Side-chain swaps in a nanobody designed against ribosomal protein bS6

The target is bS6, a protein of the small subunit of the bacterial ribosome. The site lies mainly on its β-sheet, where nonpolar side chains are bordered by charged ones. All structures here are models, and every binding outcome is computed from them rather than measured.

Target sequence: MQNSSYEVVFIVKPDAAEETLKGILQKVRDTIGGLKGEVAGADEWGKRQFAYLIRNYQDGYYFLVTFSGAPSVPKEVERTLRLNENVLRYQTVRIIREKSAAATRESQEVKSV

Starting nanobody: QVQLQESGGGLVQAGGSLRLSCAASGSDISDYYMGWYRQAPGKEREQVAGINTDGKPYYADSVKGRFTISRDNDTVYLQMNSLKPEDTAVYYCAAKLIDPSRIFVVKRYWGQGTQVTVSS

In silico complex, binder last:
């Protein structure tokens, strides 16, 4: 069995309290760790305006979590996000990496989950 | 198109300090999430630090309290204090842009890397 690398982007309601934001991110990290995955990075992008309304919101908090693990890990992460009422949207992309990190300059391949 | 150039790497003894710089050109990086990553021989590239457009930082657990990321208009910095031999790696600057309407990474740019070697 081989681990793959993934990125999940998720958006949280703009009126969520900071403790709620931290709790969602921590739950994602705990889900990954509980399935023996590894968090490689967690980017808190902050509140950003949408180009169009999402569930009648004009903005939301963006998070990007980069992680590795078995294919079940992104599935459970998405389930965690899907079940949280404060999460407006999420999308997971599997990262298809070149063997040499120094040669990688291109945008990642994007796939909907 | 963004071009990133790292500088400030080198050889330093354990306990020492280095300050890395990442100069951006070709486009304004004010809307980009900026980060520092590192890759030791035989290991996967890992995020060391990141900084969002509002200047809010993130640090990997392995460097918290020792490293500080900051940014200004076209440059990102990584102050590395209390360096350990385990910090030896090639350090890469990265710029990431997410499309707010599509929730995926639209562009990701990498620098060429700068070697940091920490001797014991």
């Amino acid at each position: 069995m081989q681990n793959s690398s993934y990125e999940v982007v998720f958006i949280v309601k703009p009126d969520a309290a900071e403790e709620t934001l931290k709790g969602i991110l921590q739950k994602v990290r705990d889900t990954i760790g509980g399935l023996k995955g590894e968090v490689a990075g967690a980017d808190e992008w902050g509140k950003r305006q949408f180009a169009y309304l999402i569930r009648n919101y004009q903005d939301g908090y963006y998070f990007l979590v980069t992680f590795s693990g078995a294919p079940s890990v992104p599935k459970e992460v998405e389930r965690t996000l899907r079940l949280n009422e404060n999460v407006l949207r999420y999308q997971t992309v599997r990262i298809i990496r070149e063997k040499s990190a120094a040669a990688t300059r291109e945008s990642q391949e994007v796939k909907s989950v | 198109q963004v071009q990133l150039q790292e500088s400030g790497g080198g050889l330093v003894q354990a306990g020492g300090s280095l300050r890395l710089s990442c100069a951006a050109s070709g486009s304004d990086i004010s809307d980009y999430y900026m980060g520092w990553y590192r890759q030791a021989p035989g290991k996967e590239r890992e995020q060391v630090a990141g900084i969002n457009t509002d200047g809010k930082p993130y640090y990997a657990d392995s460097v918290k309290g020792r490293f500080t990321i900051s940014r200004d208009n076209d440059t990102v910095y990584l102050q590395m204090n209390s360096l350990k031999p385990e910090d030896t790696a090639v350090y890469y600057c990265a710029a990431k842009l997410i499309d707010p309407s599509r929730i995926f990474v639209v562009k990701r740019y990498w620098g060429q890397g700068t070697q940091v070697t920490v001797s014991s």

Numbering is sequential along each chain and follows no antibody scheme. Swaps are always in the binder, whose binding loops are CDR1, CDR2 and CDR3.

Trial 1 makes S101L in CDR3, where the serine grazes target A51 and Y52. Upon this swap, the complex is predicted to form less readily. The variant has no reliable pose, but the position may have little room for leucine.

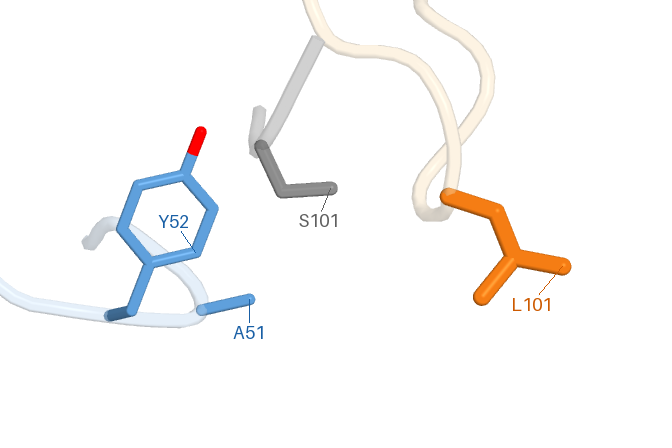
S101L, overlaid on the earlier pose near target A51 and Y52, with the old side chain gray, the new one orange and target residues blue. Dashes in these pictures mark polar contacts in a single prediction; the text counts only contacts that most of the models share.

Trial 2 combines K56D in CDR2 with I103Q and R108N in CDR3. K56 brushes target E44, I103 rests on a patch including target I11 and Y62, and R108 forms a salt bridge with target E7. Judged against the starting design, the set confers greatly diminished predicted binding. No dependable pose emerges, and losing either nonpolar packing or the charge pair could contribute.

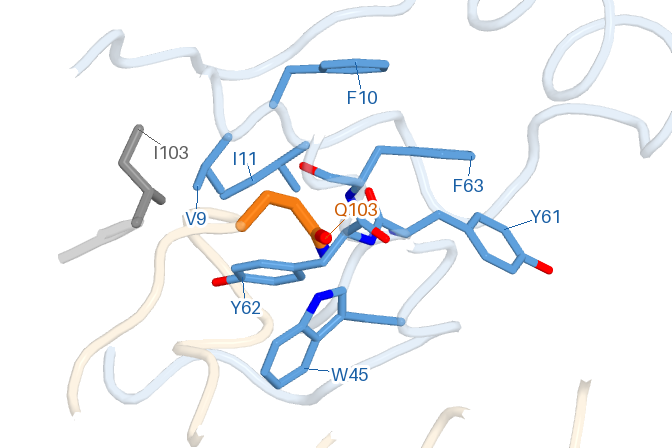
I103Q, overlaid on the earlier pose near target V9, I11 and Y62.

Trial 3 makes Y33A, T53S and F104D, one in each loop. Y33 hydrogen-bonds to target D43 and lies against target W45, while T53 and F104 make only glancing contacts. Predicted binding, given these swaps, drops. The new contacts are uncertain, though alanine probably covers less of the target tryptophan.

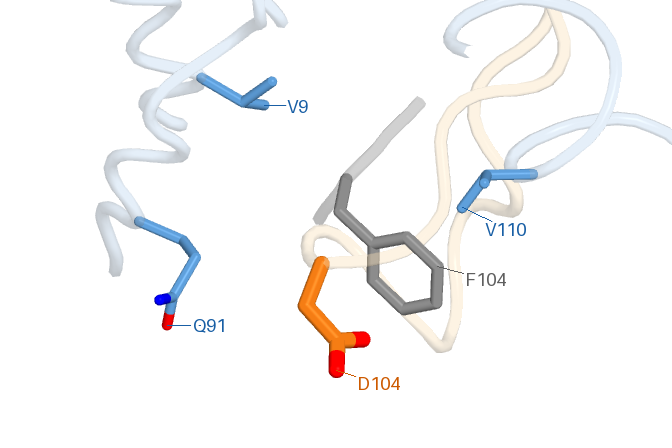
F104D with target V9, Q91 and V110.

Trial 4 makes Y33M, I98F, S101Y and R108V. Besides revisiting earlier positions, it replaces a CDR3 isoleucine nestled among target V9, W45 and Y62. The complex is expected to form far less readily. Its geometry is unresolved, and crowding or the missing arginine could be responsible.

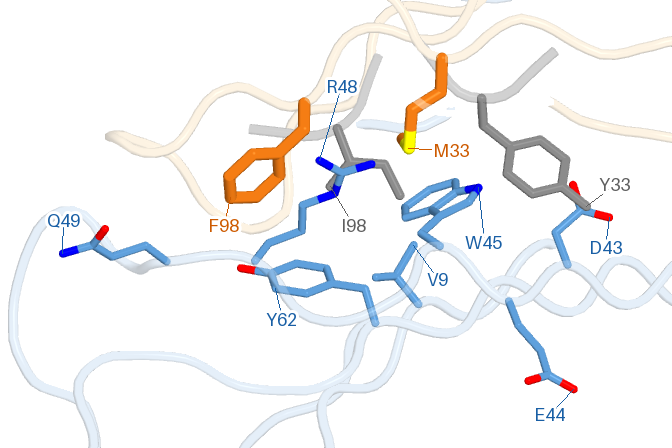
I98F and Y33M with target V9, D43, W45 and Y62.

Trial 5 makes Y33W, Y58M and I98Y. Y33 and I98 both touch target W45, and Y58 in CDR2 skims target R29 and A42. Against the starting design, the set confers diminished modelled binding. The variant cannot be placed confidently, but larger rings may fit poorly around the target tryptophan.

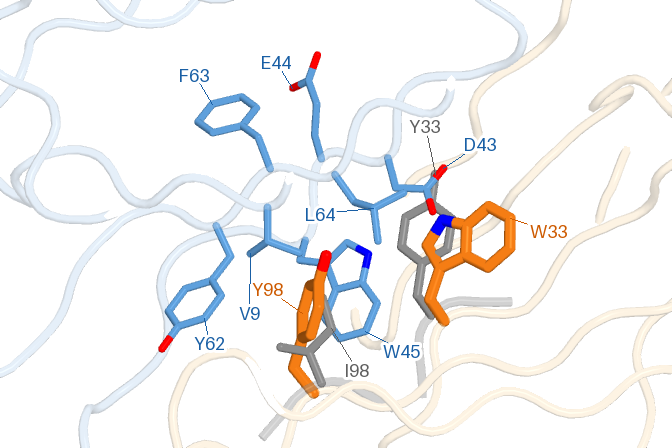
I98Y and Y33W with target V9, D43, W45 and Y62.

Trial 6 makes K96L, L97M and F104G in CDR3. K96 pairs with target D43 and leans on target W45, while the other two scarcely reach the target. Computed binding drops. No trustworthy pose results, although the lost salt bridge is a plausible cost.

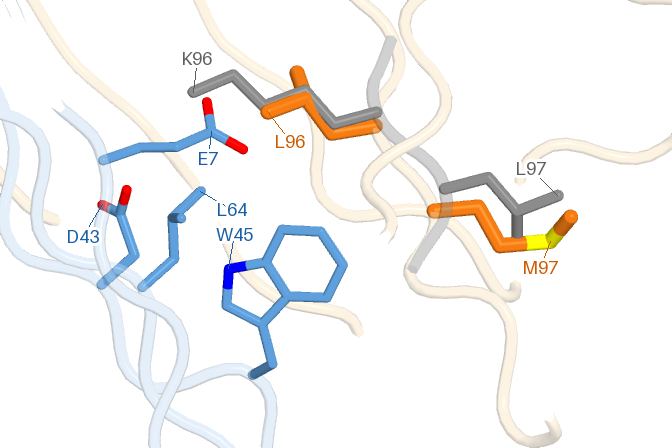
K96L and L97M with target D43 and W45.

Trial 7 makes Y33L, T53I, Y58K and S101G. Of the old residues, only Y33, on target D43 and W45, makes substantial contact. Upon these swaps, the complex is predicted to form more readily, and all four are carried forward. In a shifted pose, L33 keeps the packing without the hydrogen bond. I53 lies along target W45, G46 and R48 and forms a backbone-to-backbone hydrogen bond with that tryptophan. K58 pairs with target D43 and bonds to the backbone of target A42. These gains may outweigh the contacts lost by binder framework residue Q47, though no single swap can be credited.

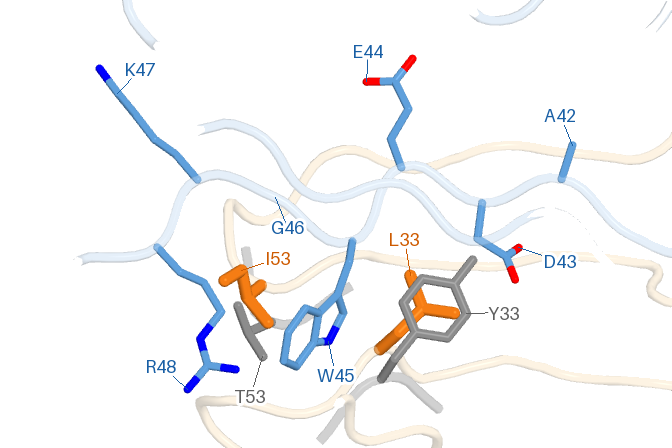
Y33L and T53I with target D43, W45, G46 and R48.

Trial 8 makes L97W, R102D and F104L in CDR3. L97 touches target W45, the R102 backbone bonds to target R89, and F104 covers target V9, I11, Y62, R89 and Q91. Judged against the best design so far, the set confers greatly improved predicted binding and is kept. The pose moves again, and binder D31 in CDR1 gains a salt bridge with target R48. W97 touches only lightly, D102 has no lasting contact, and L104 sits on target V9, R89 and Q91. These contacts do not readily explain so large a gain, which may reflect how the loop settles.

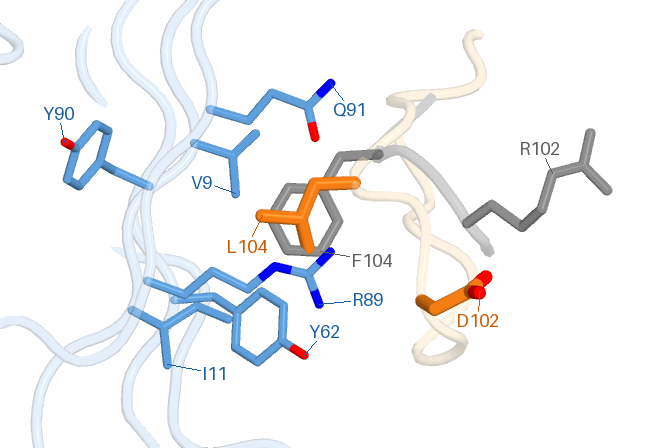
F104L and R102D with target V9, R89 and Q91.

Trial 9 makes R108Y alone, replacing the salt-bridge partner of target E7. Expected binding, given this swap, drops. Tyrosine hydrogen-bonds to the same glutamate and touches target S107, but a neutral contact apparently cannot replace the charge pair.

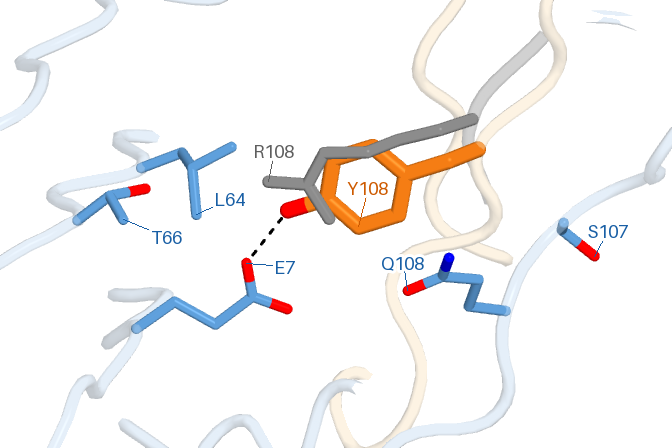
R108Y with target E7 and S107.

Trial 10 makes D31N, L33F, D102F and R108A. D31 and R108 pair with target R48 and E7 respectively, L33 rests on target D43 and W45, and D102 has no steady partner. The modelled complex forms far less readily. No pose is dependable, but removing both salt bridges is a likely cost.

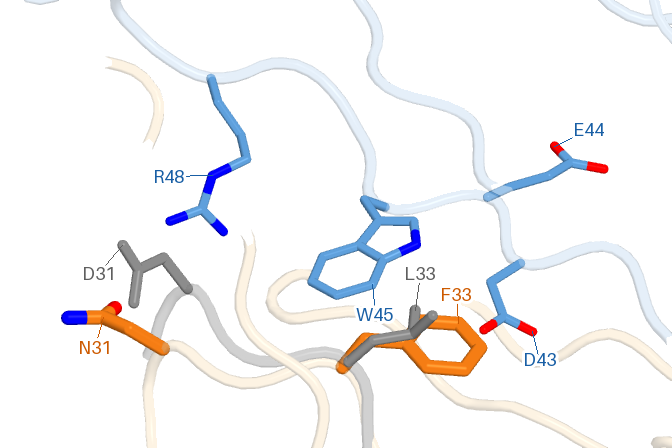
L33F and D31N with target D43, W45 and R48.

Trial 11 restores starting residues through L33Y, G101S and L104F. L33 meets target D43 and W45, G101 grazes target A51, and L104 contacts target V9, R89 and Q91. Against the best design so far, the set confers much weaker predicted binding. Y33 packs as leucine did, S101 touches lightly, and F104 retains only target Q91, although binder I103 gains packing. The smaller residues may let the loops seat better.

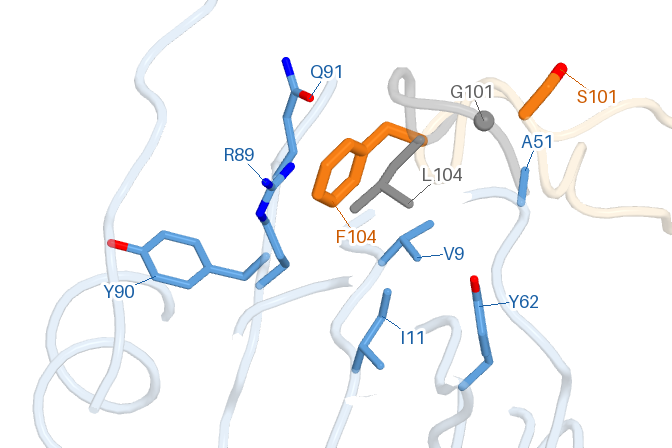
L104F and G101S with target V9, A51, R89 and Q91.

Trial 12 makes I53L, where the isoleucine lies along target W45, G46 and R48. Computed binding drops sharply. Leucine keeps the backbone hydrogen bond and most of the packing, but loses target G46. Isoleucine branches closer to the backbone, which may let it fill the space beside this glycine.

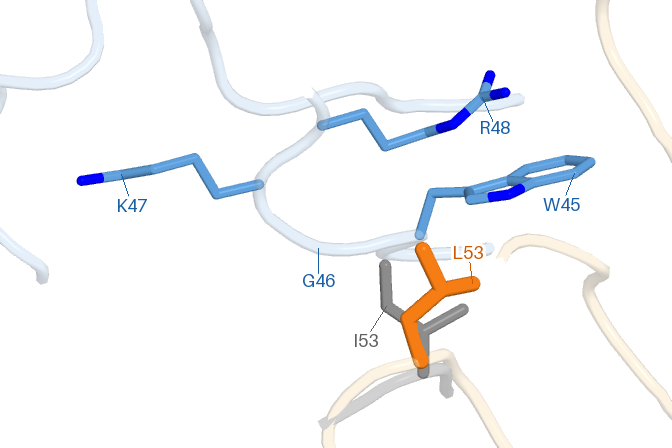
I53L with target W45, G46 and R48.

Trial 13 makes D31S, K56Y and D102R. D31 pairs with target R48, K56 now pairs with target E18 and E44, and D102 lacks a stable contact. Upon these swaps, the complex is predicted to form far less readily. The pose is uncertain, but the lost charge pairs offer a reasonable explanation.

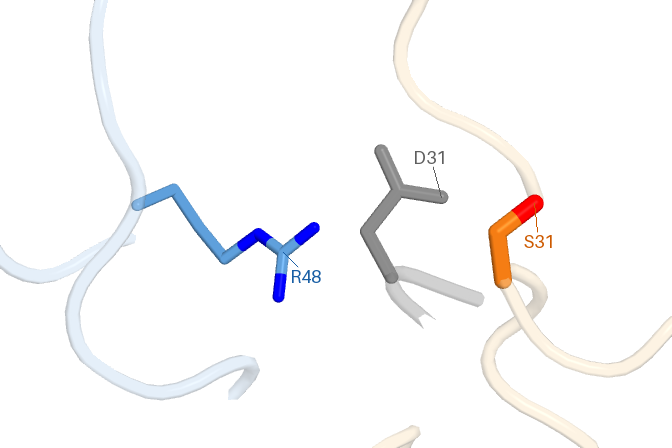
D31S with target R48.

Trial 14 makes D31M, L33G, D54G and K58F. D31, L33 and K58 together engage target D43, W45 and R48, while D54 in CDR2 brushes target G46 and K47. Relative to the best design so far, the set confers greatly diminished modelled binding. No clear pose emerges, perhaps because salt bridges and packing are removed together.

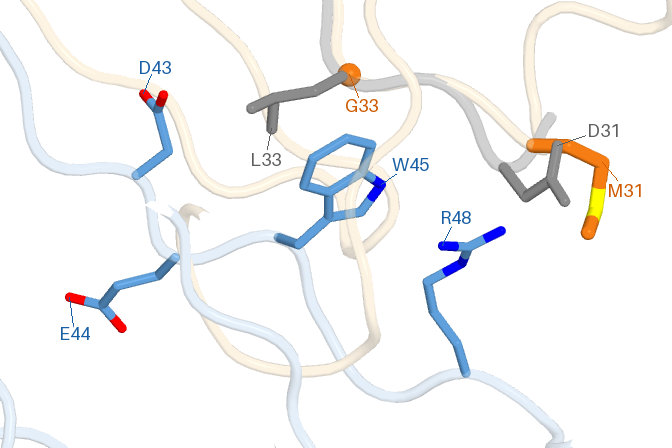
D31M and L33G, overlaid on the earlier pose near target D43, W45 and R48.

Trial 15 makes G101A, where the glycine only just reaches target A51. Predicted binding falls steeply. Alanine makes the same light contact, but the pose shifts and binder V106 leaves target L64, despite gains elsewhere. The loop may need a backbone shape or a close fit that glycine best allows.

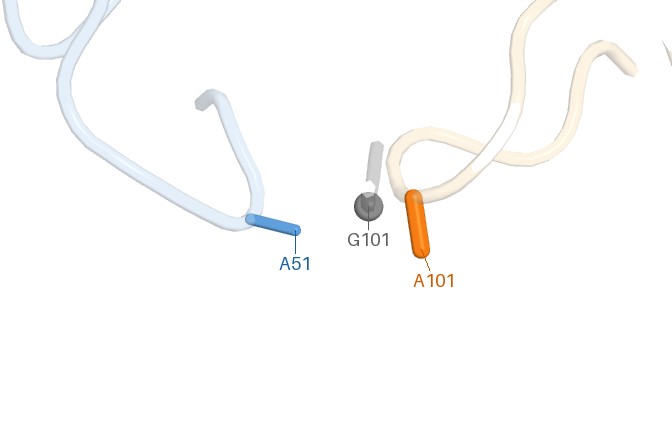
G101A with target A51.

Trial 16 makes D54E, where the aspartate skims target G46 and K47. Upon this swap, the complex is expected to form more readily, and the swap is kept. Glutamate packs against target G46 and hydrogen-bonds to the backbone of target K47. Its extra methylene probably supplies the reach while preserving the charge.

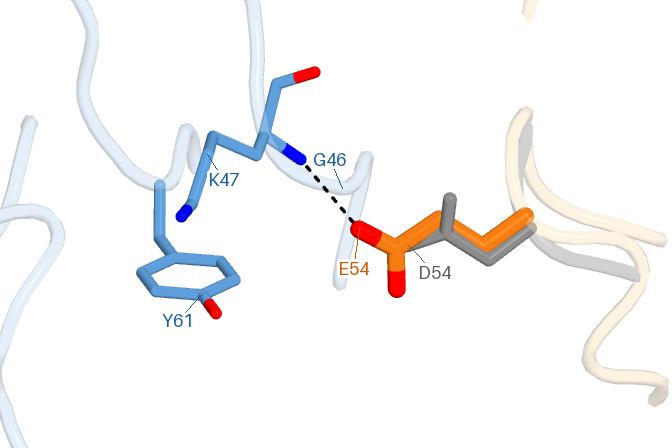
D54E with target G46, K47 and Y61.

Trial 17 restores starting residues through L33Y, I53T, K58Y and L104F. L33, I53 and K58 line the target strand from A42 to R48, and L104 now touches target Q91 and V93. Judged against the best design so far, the set confers far weaker predicted binding. Y33 regains its hydrogen bond to target D43, but T53 and Y58 hardly make contact, and F104 keeps only target Q91. The pose shifts and binder E54 loses its contacts, suggesting that the CDR2 residues hold this strand cooperatively.

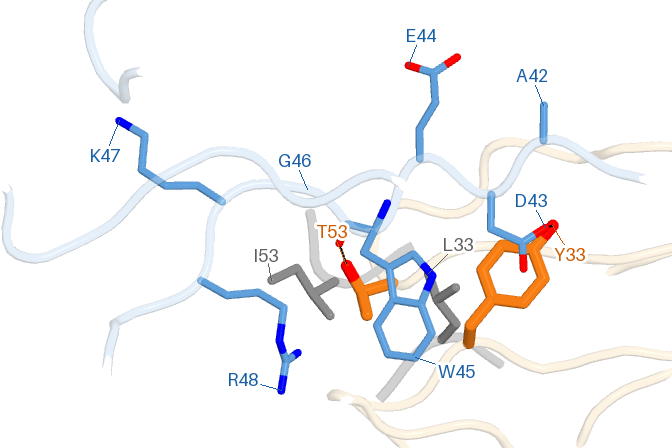
L33Y and I53T with target D43, W45, G46 and R48.

The overall best design comes from trial 16 and carries Y33L, T53I, D54E, Y58K, L97W, S101G, R102D and F104L. It is predicted to bind far better than the start, with a confidently modelled interface.

Final nanobody: QVQLQESGGGLVQAGGSLRLSCAASGSDISDYLMGWYRQAPGKEREQVAGINIEGKPKYADSVKGRFTISRDNDTVYLQMNSLKPEDTAVYYCAAKWIDPGDILVVKRYWGQGTQVTVSS

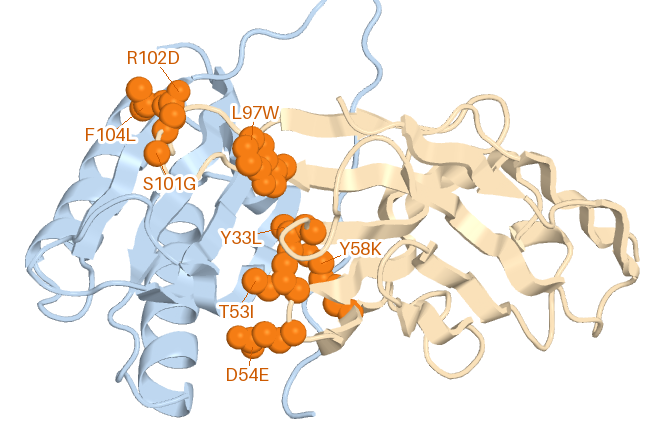
The final complex, with the target pale blue, the binder pale orange and side chains that differ from the start as orange spheres.

The predictions favor a binder that follows the target strand around W45 with aliphatic side chains and backbone hydrogen bonds. Binder L33, I53 and I98 surround that tryptophan, while binder I103, L104 and V106 cover the neighboring sheet. Complementary charges border this core: binder D31 meets target R48, binder K56 meets target E44, binder K58 and K96 meet target D43, and binder R108 meets target E7. Binder framework residues Y37, R45 and Q47 also hold the target's C-terminal tail, although no trial tests them.

Single swaps give the clearest predicted preferences in the binder: isoleucine over leucine at 53, glutamate over aspartate at 54, glycine over alanine at 101, and arginine over tyrosine at 108. Less directly, the combined swaps argue against removing the other charge pairs or placing aromatic rings at binder positions 33, 98 and 104.